Designing a nanobody against a bacterial site-specific recombinase

How does a small protein grip a surface that is part helix, part strand edge and part charge? This site on a bacterial site-specific recombinase poses that problem to a nanobody. Nonpolar side chains need close-fitting cover, exposed backbone needs hydrogen-bond partners, and charged groups must be compensated for any water they lose.

The target sequence is: MENNGLFCTASTILEDTLKEKIVEAINVAVSGKNSFLAILKKNIETVLSEDLDESTAGIDKRLEELQTELIQKANLKEEYNNIVNEIYRLRDLRQETLSRNALRQDKRDRIAEMTDFLNTQTGDITEFDDKLVRKLIEKVIVYDDRLVVEFKSGLEIEVNL

The starting nanobody is: QVQLQESGGGLVQAGGSLRLSCAASGTTFSILFSGWYRQAPGKERELVASIDEDGDTDYADSVKGRFTISRDNAKNTVYLQMNSLKPEDTAVYYCAVLVRRSGGSFGLRYYWGQGTQVTVSS

Co-folded model of the target and the binder:
């Protein structure tokens, strides 16, 4: 968008309005921070709790046992197709488990970043800050009469246009 | 989606009382937080009173002892009883709710009402 001389385009006016509404959404979160902090922490404990993280220790132990058994069967020239199939199944299961745990940790990290911001912010922000927006905001969805500001933490704030 | 409708605003003389209501409608599983904000001309929006899902309340210092927030979960309605009103309480009052949405394992959305005008004459 080009902005030369004394005239502003409609897209320039909309951009300034968008920035103003994003600042408003962040300030809504700042204004309610004590309640947002309590709720964000509860969501970590309820939705992404460490009770739902899955251990691979049982899988790892069973894989060691099967690998030992495989060598023994191979040395005795016995059939071992069932052992090989089970080893592949458990390796796949282990990888799926690690992937699920990584997604849980990513969500916890995003929530922690929002809670850190809310804990350290002492008042409303007054200006659009591109670094802060990139840090906290996932996307903005524009409707005819409102914006929905989606934070990386999973918080969504609606502001009227 | 949740829609909020504020009511109960109006013109009142200093020392009077008003009761604001905010009815939530739409598809929602639980309201985690309900709050009343106000914005006077030329001033920033401020949180006046809040109530969380456990019933714990919080108030701005300027309204403590005069305003009381409450809710009726059966009606999905939150109330603000405003007593001993002062001209400085003049503002547009906004209801806001924070909800946990179903369908995602993690998602919180904050909804605002359209606002209701409270004017306190001296």
């Amino acid at each position: 968008m080009e902005n030369n001389g004394l005239f502003c385009t409609a897209s320039t006016i909309l951009e300034d309005t968008l920035k103003e509404k994003i600042v408003e959404a962040i300030n809504v979160a700042v204004s309610g921070k004590n309640s947002f902090l309590a709720i964000l922490k509860k969501n970590i404990e309820t939705v992404l709790s460490e009770d739902l993280d899955e251990s691979t220790a049982g899988i790892d132990k069973r894989l060691e046992e099967l690998q030992t058994e495989l060598i023994q069967k191979a040395n005795l020239k016995e059939e071992y197709n069932n052992i090989v199939n089970e080893i592949y199944r458990l390796r796949d299961l282990r990888q799926e488990t690690l992937s699920r745990n990584a997604l849980r940790q990513d969500k916890r990290d995003r929530i922690a970043e929002m809670t850190d911001f809310l804990n350290t912010q002492t008042g409303d922000i007054t200006e659009f800050d591109d670094k802060l927006v990139r840090k906290l905001i996932e996307k903005v969805i524009v409707y005819d009469d409102r914006l929905v500001v989606e934070f990386k933490s999973g918080l969504e704030i609606e502001v009227n246009l | 989606q949740v829609q909020l409708q504020e009511s109960g605003g109006g013109l009142v003389q200093a020392g009077g009382s008003l009761r604001l209501s905010c009815a939530a409608s739409g598809t929602t599983f639980s309201i985690l937080f309900s709050g009343w904000y106000r914005q006077a001309p030329g001033k920033e929006r401020e949180l006046v009173a809040s109530i969380d899902e456990d019933g714990d309340t919080d108030y701005a210092d300027s309204v403590k002892g005069r305003f009381t927030i409450s809710r009726d979960n059966a009606k999905n309605t939150v109330y603000l009883q405003m007593n001993s009103l002062k001209p400085e309480d003049t503002a547009v009052y906004y209801c806001a709710v924070l909800v946990r949405r179903s369908g995602g394992s993690f998602g919180l959305r904050y909804y605002w009402g359209q606002g209701t005008q409270v004017t306190v004459s001296s």

Residues are numbered sequentially along each chain, without an antibody numbering scheme. None of these binders has been made or assayed, so every structure and binding effect is a prediction. Each candidate is built from the best design so far, the parent, and compared with it. Mutations are always in the binder.

1. What does S105->N do at a CDR3 position that has no steady contact with the target? Predicted affinity is essentially unchanged, and the parent stays. The asparagine finds no lasting partner either, which probably explains the indifference. Elsewhere, binder R45 loses its salt bridge to target E24 at no evident cost.

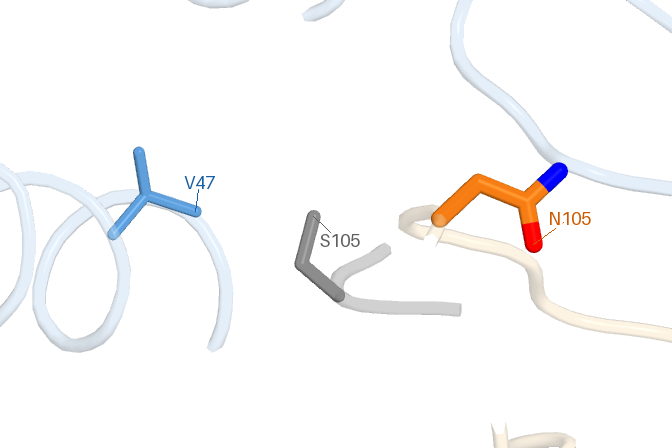
S105->N near target V47, with the old side chain in gray, the new one in orange and target residues in blue. Throughout, dashed lines are the polar contacts of just the one model drawn; only those that persist from model to model count as bonds in the text.

2. Binder Y110, also in CDR3, packs against target V28, F36 and I157 while its backbone hydrogen-bonds to that of target E156. What follows from Y110->D? The mutation is expected to hurt and is dropped. The candidate has no reliable bound pose, so its contacts cannot be read. A likely reason is that aspartate brings a charge to a nonpolar patch and takes away the ring that covered it.

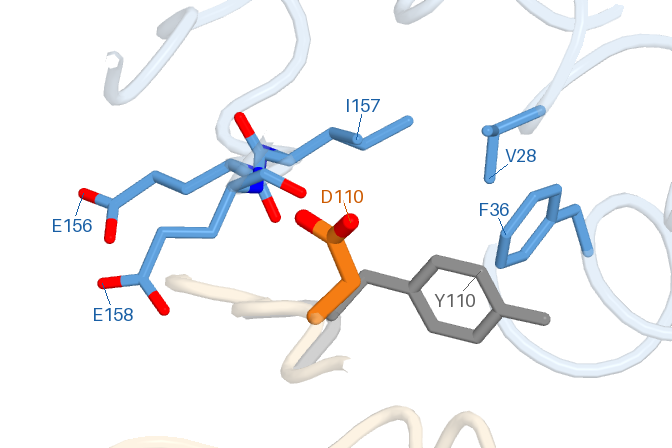
Y110->D, laid onto the parent's pose, with target V28, F36, E156 and I157.

3. How about S105->R/L108->R? Binder S105 is free of steady contacts, while L108 lies against target N43 and L155 and pairs its backbone with target G154 and E156. This candidate is predicted to bind more weakly and is set aside. Its placement on the target is uncertain. Putting a charge where leucine packs is the plausible problem, though the two mutations cannot be separated.

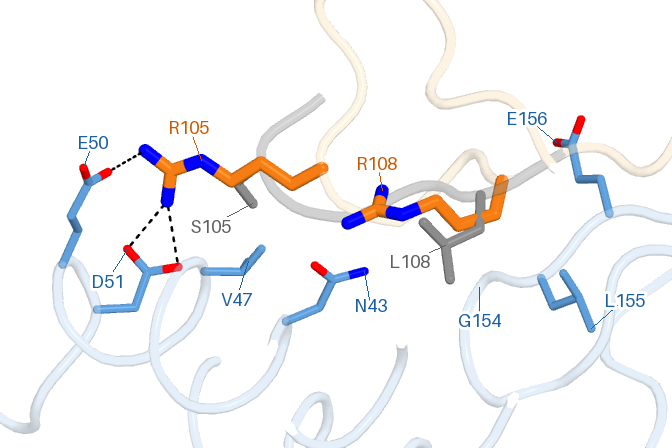
S105->R/L108->R with target N43, V47, G154, L155 and E156.

4. Binder L108 and Y110 both pair with the target strand, their side chains resting on target N43 and L155 and on V28, F36 and I157, respectively. What comes of L108->F/Y110->F? Predicted affinity is higher, and this becomes the parent. F108 packs on target I39, G154 and L155, F110 keeps the tyrosine's partners, and the backbone pairing survives. Binder D58 gains a hydrogen bond to target N34 and R109 a salt bridge to target E158, while R45 loses its bridge to target E24. Better nonpolar coverage may be responsible, but neither mutation can be credited alone.

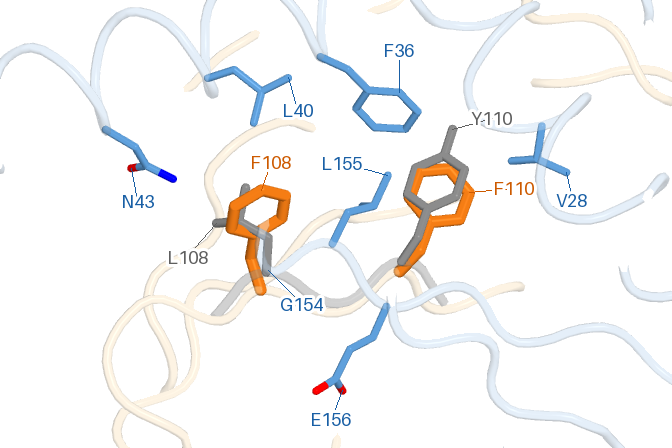
L108->F/Y110->F with target V28, F36, N43, G154, L155 and E156.

5. In this parent, binder F106 rests on target K107, S153 and G154. What is the effect of F106->A? Binding is predicted to weaken, so phenylalanine stays. Alanine makes no steady contact, presumably because a methyl group cannot span the gap between the target's helix and the approach to its strand. Binder L32 also leaves target I39, and R109 loses its salt bridge to target E158.

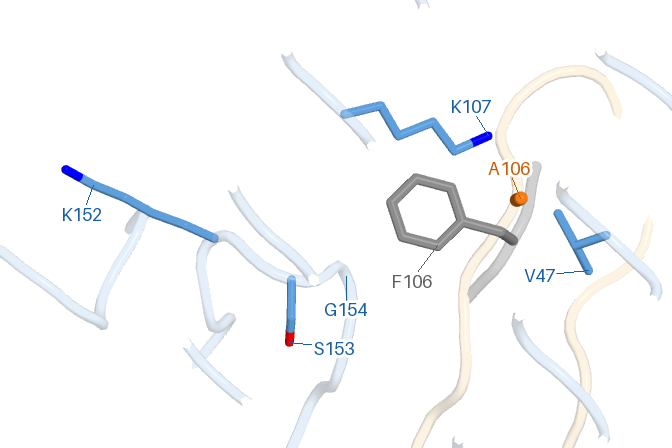
F106->A with target K107, S153 and G154.

6. Binder R109 packs on target V148 and E156 and forms salt bridges with E156 and E158. Where does R109->K lead? The candidate is predicted to bind more tightly and takes over as parent. Lysine keeps only target E156 as a partner, while binder F106 gains packing on target L48 and F110 on target L155. Perhaps the slimmer cation lets its neighbours settle, although the contacts do not establish that.

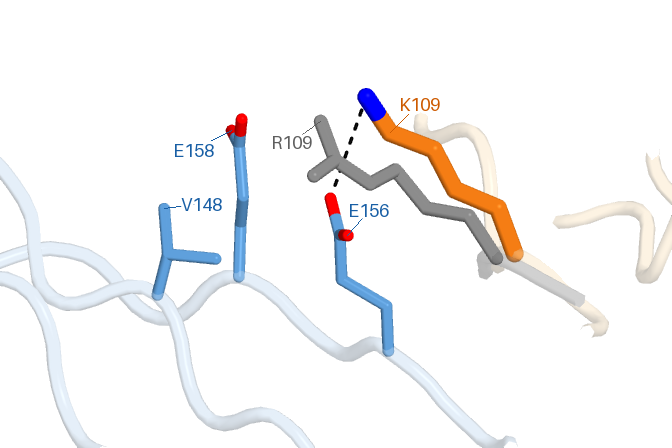
R109->K with target V148, E156 and E158.

7. What happens with L32->I/D58->N, when binder L32 in CDR1 packs on target I39 and D58 in CDR2 only grazes target N34? The pair is expected to hurt and is not kept. I32 scarcely reaches target I39, and N58 merely brushes target N34 and S35. Binder F33 picks up I39, but R100 loses its hydrogen bond to target N43. Either isoleucine's branching near the backbone or the lost negative charge could be responsible.

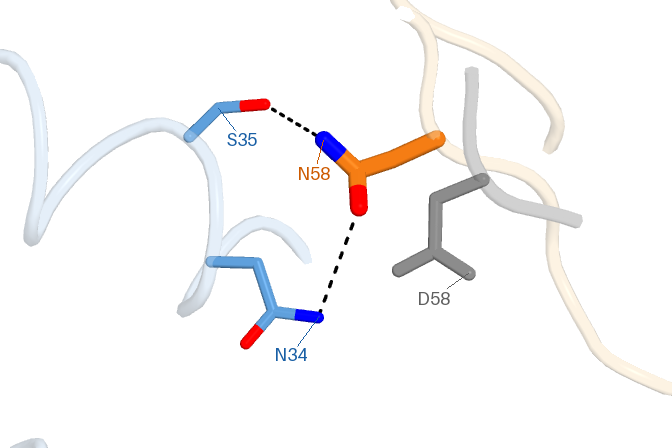
D58->N with target N34 and S35.

8. And L32->F alone, at that same contact with target I39? Predicted affinity is much lower, so leucine remains. The new ring still packs on I39, as binder F33 now does too, and binder E53 gains packing on target K42. These contacts do not explain the loss, though the ring may be awkward for CDR1 to accommodate.

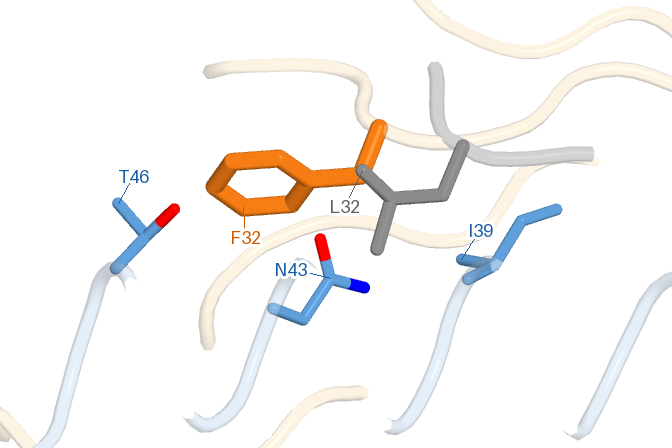
L32->F with target I39, N43 and T46.

9. Binder F33 lies on target S35, and S105 now touches target V47. How does F33->Y/S105->Y fare? Predicted binding stays about level, and the parent is retained. Y33 spreads over target G32, S35 and F36, and Y105 stays on V47. Meanwhile, framework Y37 of the binder loses its packing and hydrogen bond with target V28, and F110 leaves target L155. The gains and losses may simply cancel.

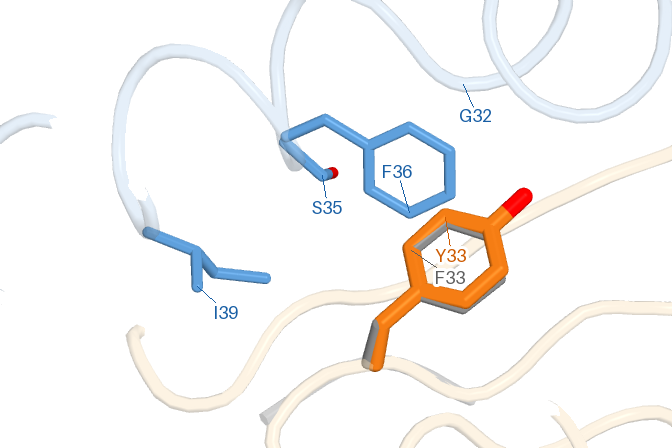
F33->Y with target G32, S35, F36 and I39.

10. What of L32->F/R101->G, which replaces a leucine on target I39 and a CDR3 arginine salt-bridged to target E156? This candidate is predicted to bind far more weakly and is discarded. F32 hardly meets I39, G101 has no steady partner, and binder F106 shifts from target S153 and G154 toward V47. Losing the salt bridge may contribute, but L32->F alone already carries a large predicted penalty, so the glycine's share is unknown.

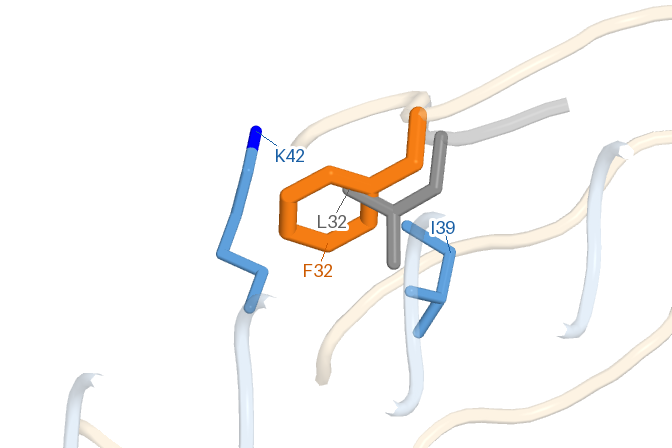
L32->F with target I39 and K42.

11. Binder D58 makes only glancing contact with target N34. What does D58->T bring? It is expected to hurt badly, and aspartate stays. Threonine does hydrogen-bond to target S35, and binder F33 and L98 gain packing on target I39. However, binder L47 comes off target S31, F106 off target L48 and F108 off target I39. The new bond may come with a shift that loosens packing elsewhere.

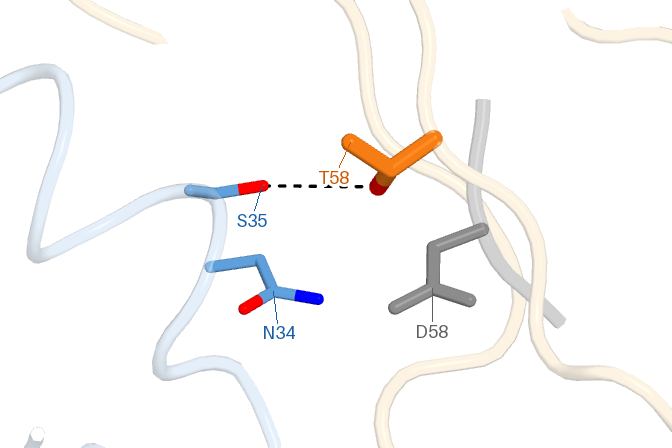
D58->T with target N34 and S35.

12. Binder R101 pairs with target E156, and F106 nestles among target L48, K107, I111, S153 and G154. What is the result of R101->G/F106->M? Predicted affinity falls sharply, and the parent stands. Glycine has no lasting contact, and methionine retains only target K107 and I111. Binder Y37 also loses target V28, and F108 loses target I39. Giving up both a salt bridge and a broad ring probably loosens CDR3, in proportions we cannot assign.

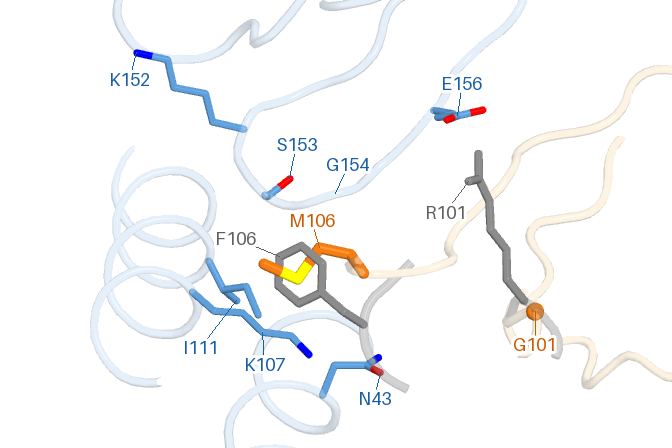
R101->G/F106->M with target K107, I111, S153, G154 and E156.

13. How does R101->K/F110->L compare? Binder R101 has its salt bridge to target E156, while F110 covers target V28, L155 and I157 and shares backbone hydrogen bonding with E156. The candidate is predicted to bind much more tightly and becomes the parent. K101 keeps the salt bridge and also packs on E156. L110 holds the backbone pairing but packs only on I157. Binder F33 gains target F36, and framework L47 gains packing on target G32 and a backbone hydrogen bond to target S31. Smaller side chains may let the nanobody sit closer to the helices, but the credit belongs to the pair.

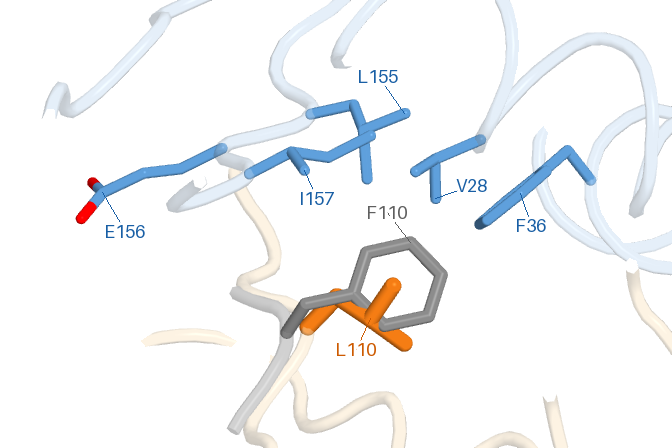
F110->L with target V28, F36, L155, E156 and I157.

14. What about G104->S/F106->L? Binder G104 has no steady partner, whereas F106 packs on target L48, K107, I111, S153 and G154 and makes a backbone hydrogen bond with target N43. Predicted affinity barely moves, so the parent stays. S104 remains unengaged, and L106 settles on target N43, V47, L48 and K107. Leucine seems to find alternative packing, so a ring may not be essential here.

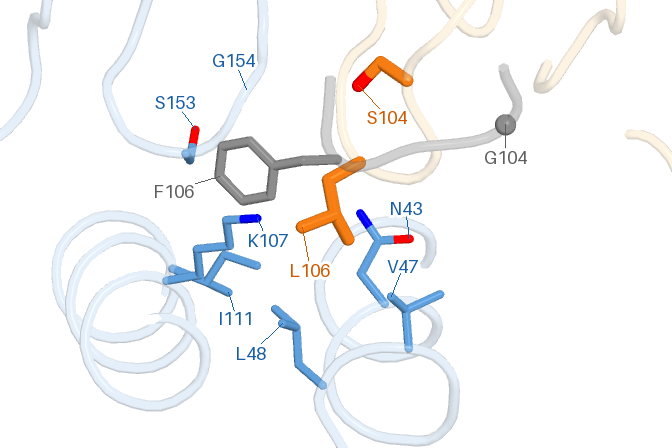
G104->S/F106->L with target N43, V47, L48, K107 and I111.

15. Binder F108 now packs on target I39 and N43 and pairs its backbone with target G154 and E156. What does F108->L, a return to the starting residue, do? The candidate is predicted to bind about as well, and phenylalanine is retained. Leucine preserves the backbone bonds and packs on target L155, while binder D54 loses a salt bridge to target K42. In this parent, either nonpolar side chain appears sufficient to support the pairing.

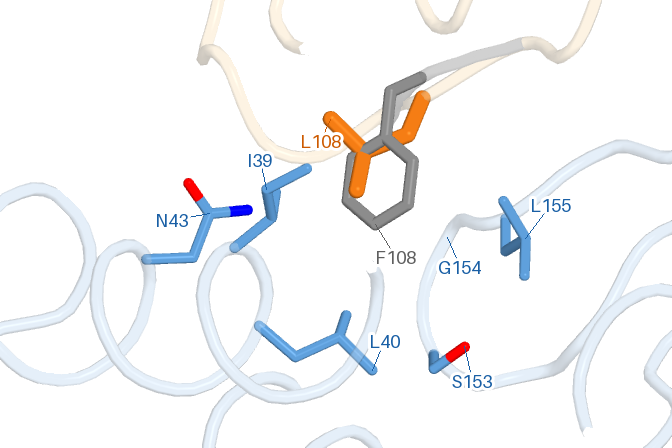
F108->L with target I39, N43, G154 and L155.

16. Binder L98, in CDR3, lies on target F36 and I39, and F106 spans target L48, K107, I111, S153 and G154. How does L98->F/F106->M turn out? Binding is predicted to be much weaker, and neither mutation is kept. F98 adds target L155 to its contacts, but M106 holds only K107 and I111 and lacks the backbone hydrogen bond to target N43. Methionine shows the same reduced reach as in candidate 12, which makes it a suspect, although it never appears alone and F98 could also crowd the interface.

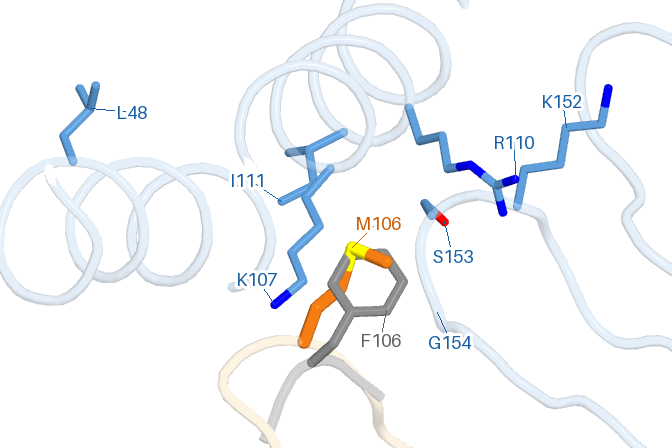
F106->M with target L48, K107, I111, S153 and G154.

17. What follows from F33->G/K109->R, when binder F33 covers target S35, F36 and I39 and K109 now forms salt bridges with target E156 and E158? Predicted affinity is far lower, and the parent is unchanged. Glycine only skims F36 and I39. Arginine keeps both bridges and adds target V148, but comes close to the like charge of target R146. Binder E53 also loses target K42, F106 loses target L48 and F108 loses target I39. Uncovered helix surface and charge repulsion could both contribute.

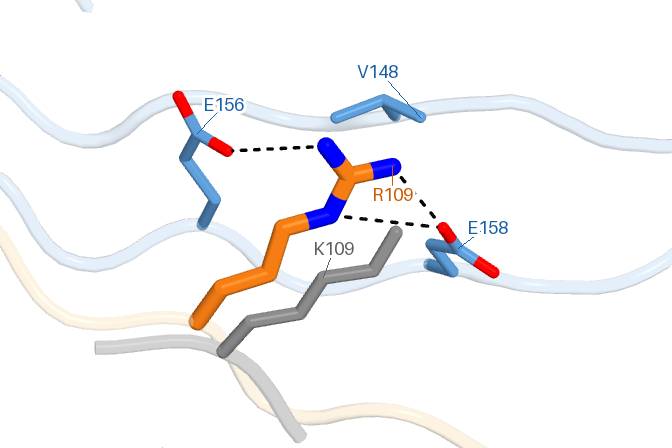
K109->R with target V148, E156 and E158.

18. What do the hydroxyl groups of F33->Y/F108->Y do, given that binder F33 packs on target S35, F36 and I39 and F108 on target I39 and N43? They are expected to hurt greatly and are not adopted. Y33 loses F36, and Y108 trades I39 for target G154 and L155 while keeping its backbone bonds. Binder Y37 loses its hydrogen bond to target V28, and F106 leaves target L48. Since Y33 appears without a net penalty in candidate 9, a poorly accommodated hydroxyl at 108 is the likelier cause, though that comparison involves a different parent.

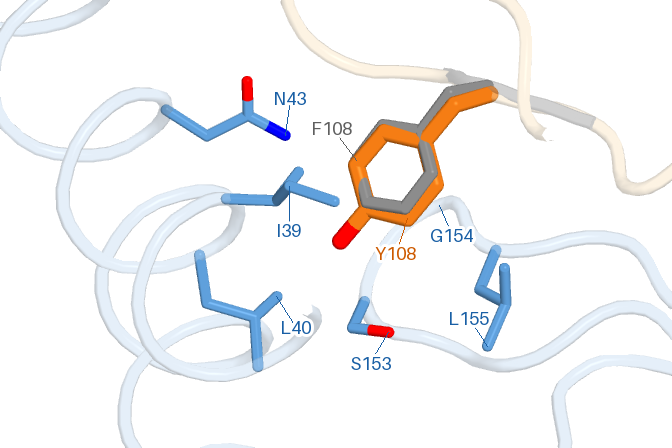
F108->Y with target I39, N43, G154 and L155.

The best design overall is candidate 13, which carries R101->K/L108->F/R109->K/Y110->L relative to the start. It is predicted to bind much more tightly than the starting nanobody, and its interface is modelled with confidence.

Its sequence is: QVQLQESGGGLVQAGGSLRLSCAASGTTFSILFSGWYRQAPGKERELVASIDEDGDTDYADSVKGRFTISRDNAKNTVYLQMNSLKPEDTAVYYCAVLVRKSGGSFGFKLYWGQGTQVTVSS

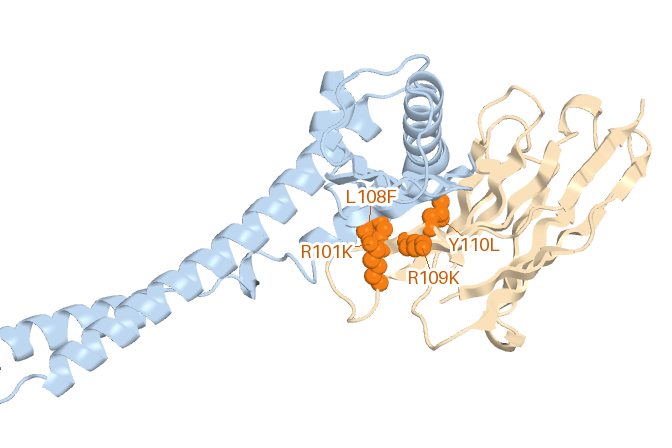
The final complex, with the target in pale blue, the binder in pale orange and side chains that differ from the start as orange spheres.

What, then, does this target want? The predictions favor a CDR3 whose backbone at 108 and 110 pairs with the strand at target G154 and E156, supported by nonpolar side chains: phenylalanine or leucine at 108, and leucine at 110 in the best design. Binder 106 needs nonpolar bulk near target L48 and K107, from phenylalanine or possibly leucine. Lysine is favored at 109, facing target E156 and E158, and the best design places another at 101.

On the helices, the predictions favor keeping binder L32, an aromatic residue at 33 and L98 over the patch around target F36 and I39, with D58 beside target N34. Binder E53 and D54 meet target K42, and framework Y37, L47 and W112 complete the modelled interface, though none of these is varied. Binder 104 and 105 appear permissive.

The predictions argue against aspartate at 110, alanine at 106, phenylalanine at 32 and threonine at 58. With less certainty, because they appear only in pairs, they also disfavor arginine or tyrosine at 108, methionine at 106 and glycine at 33 or 101. Throughout, they favor side chains that leave their neighbours well seated over those that simply add a contact.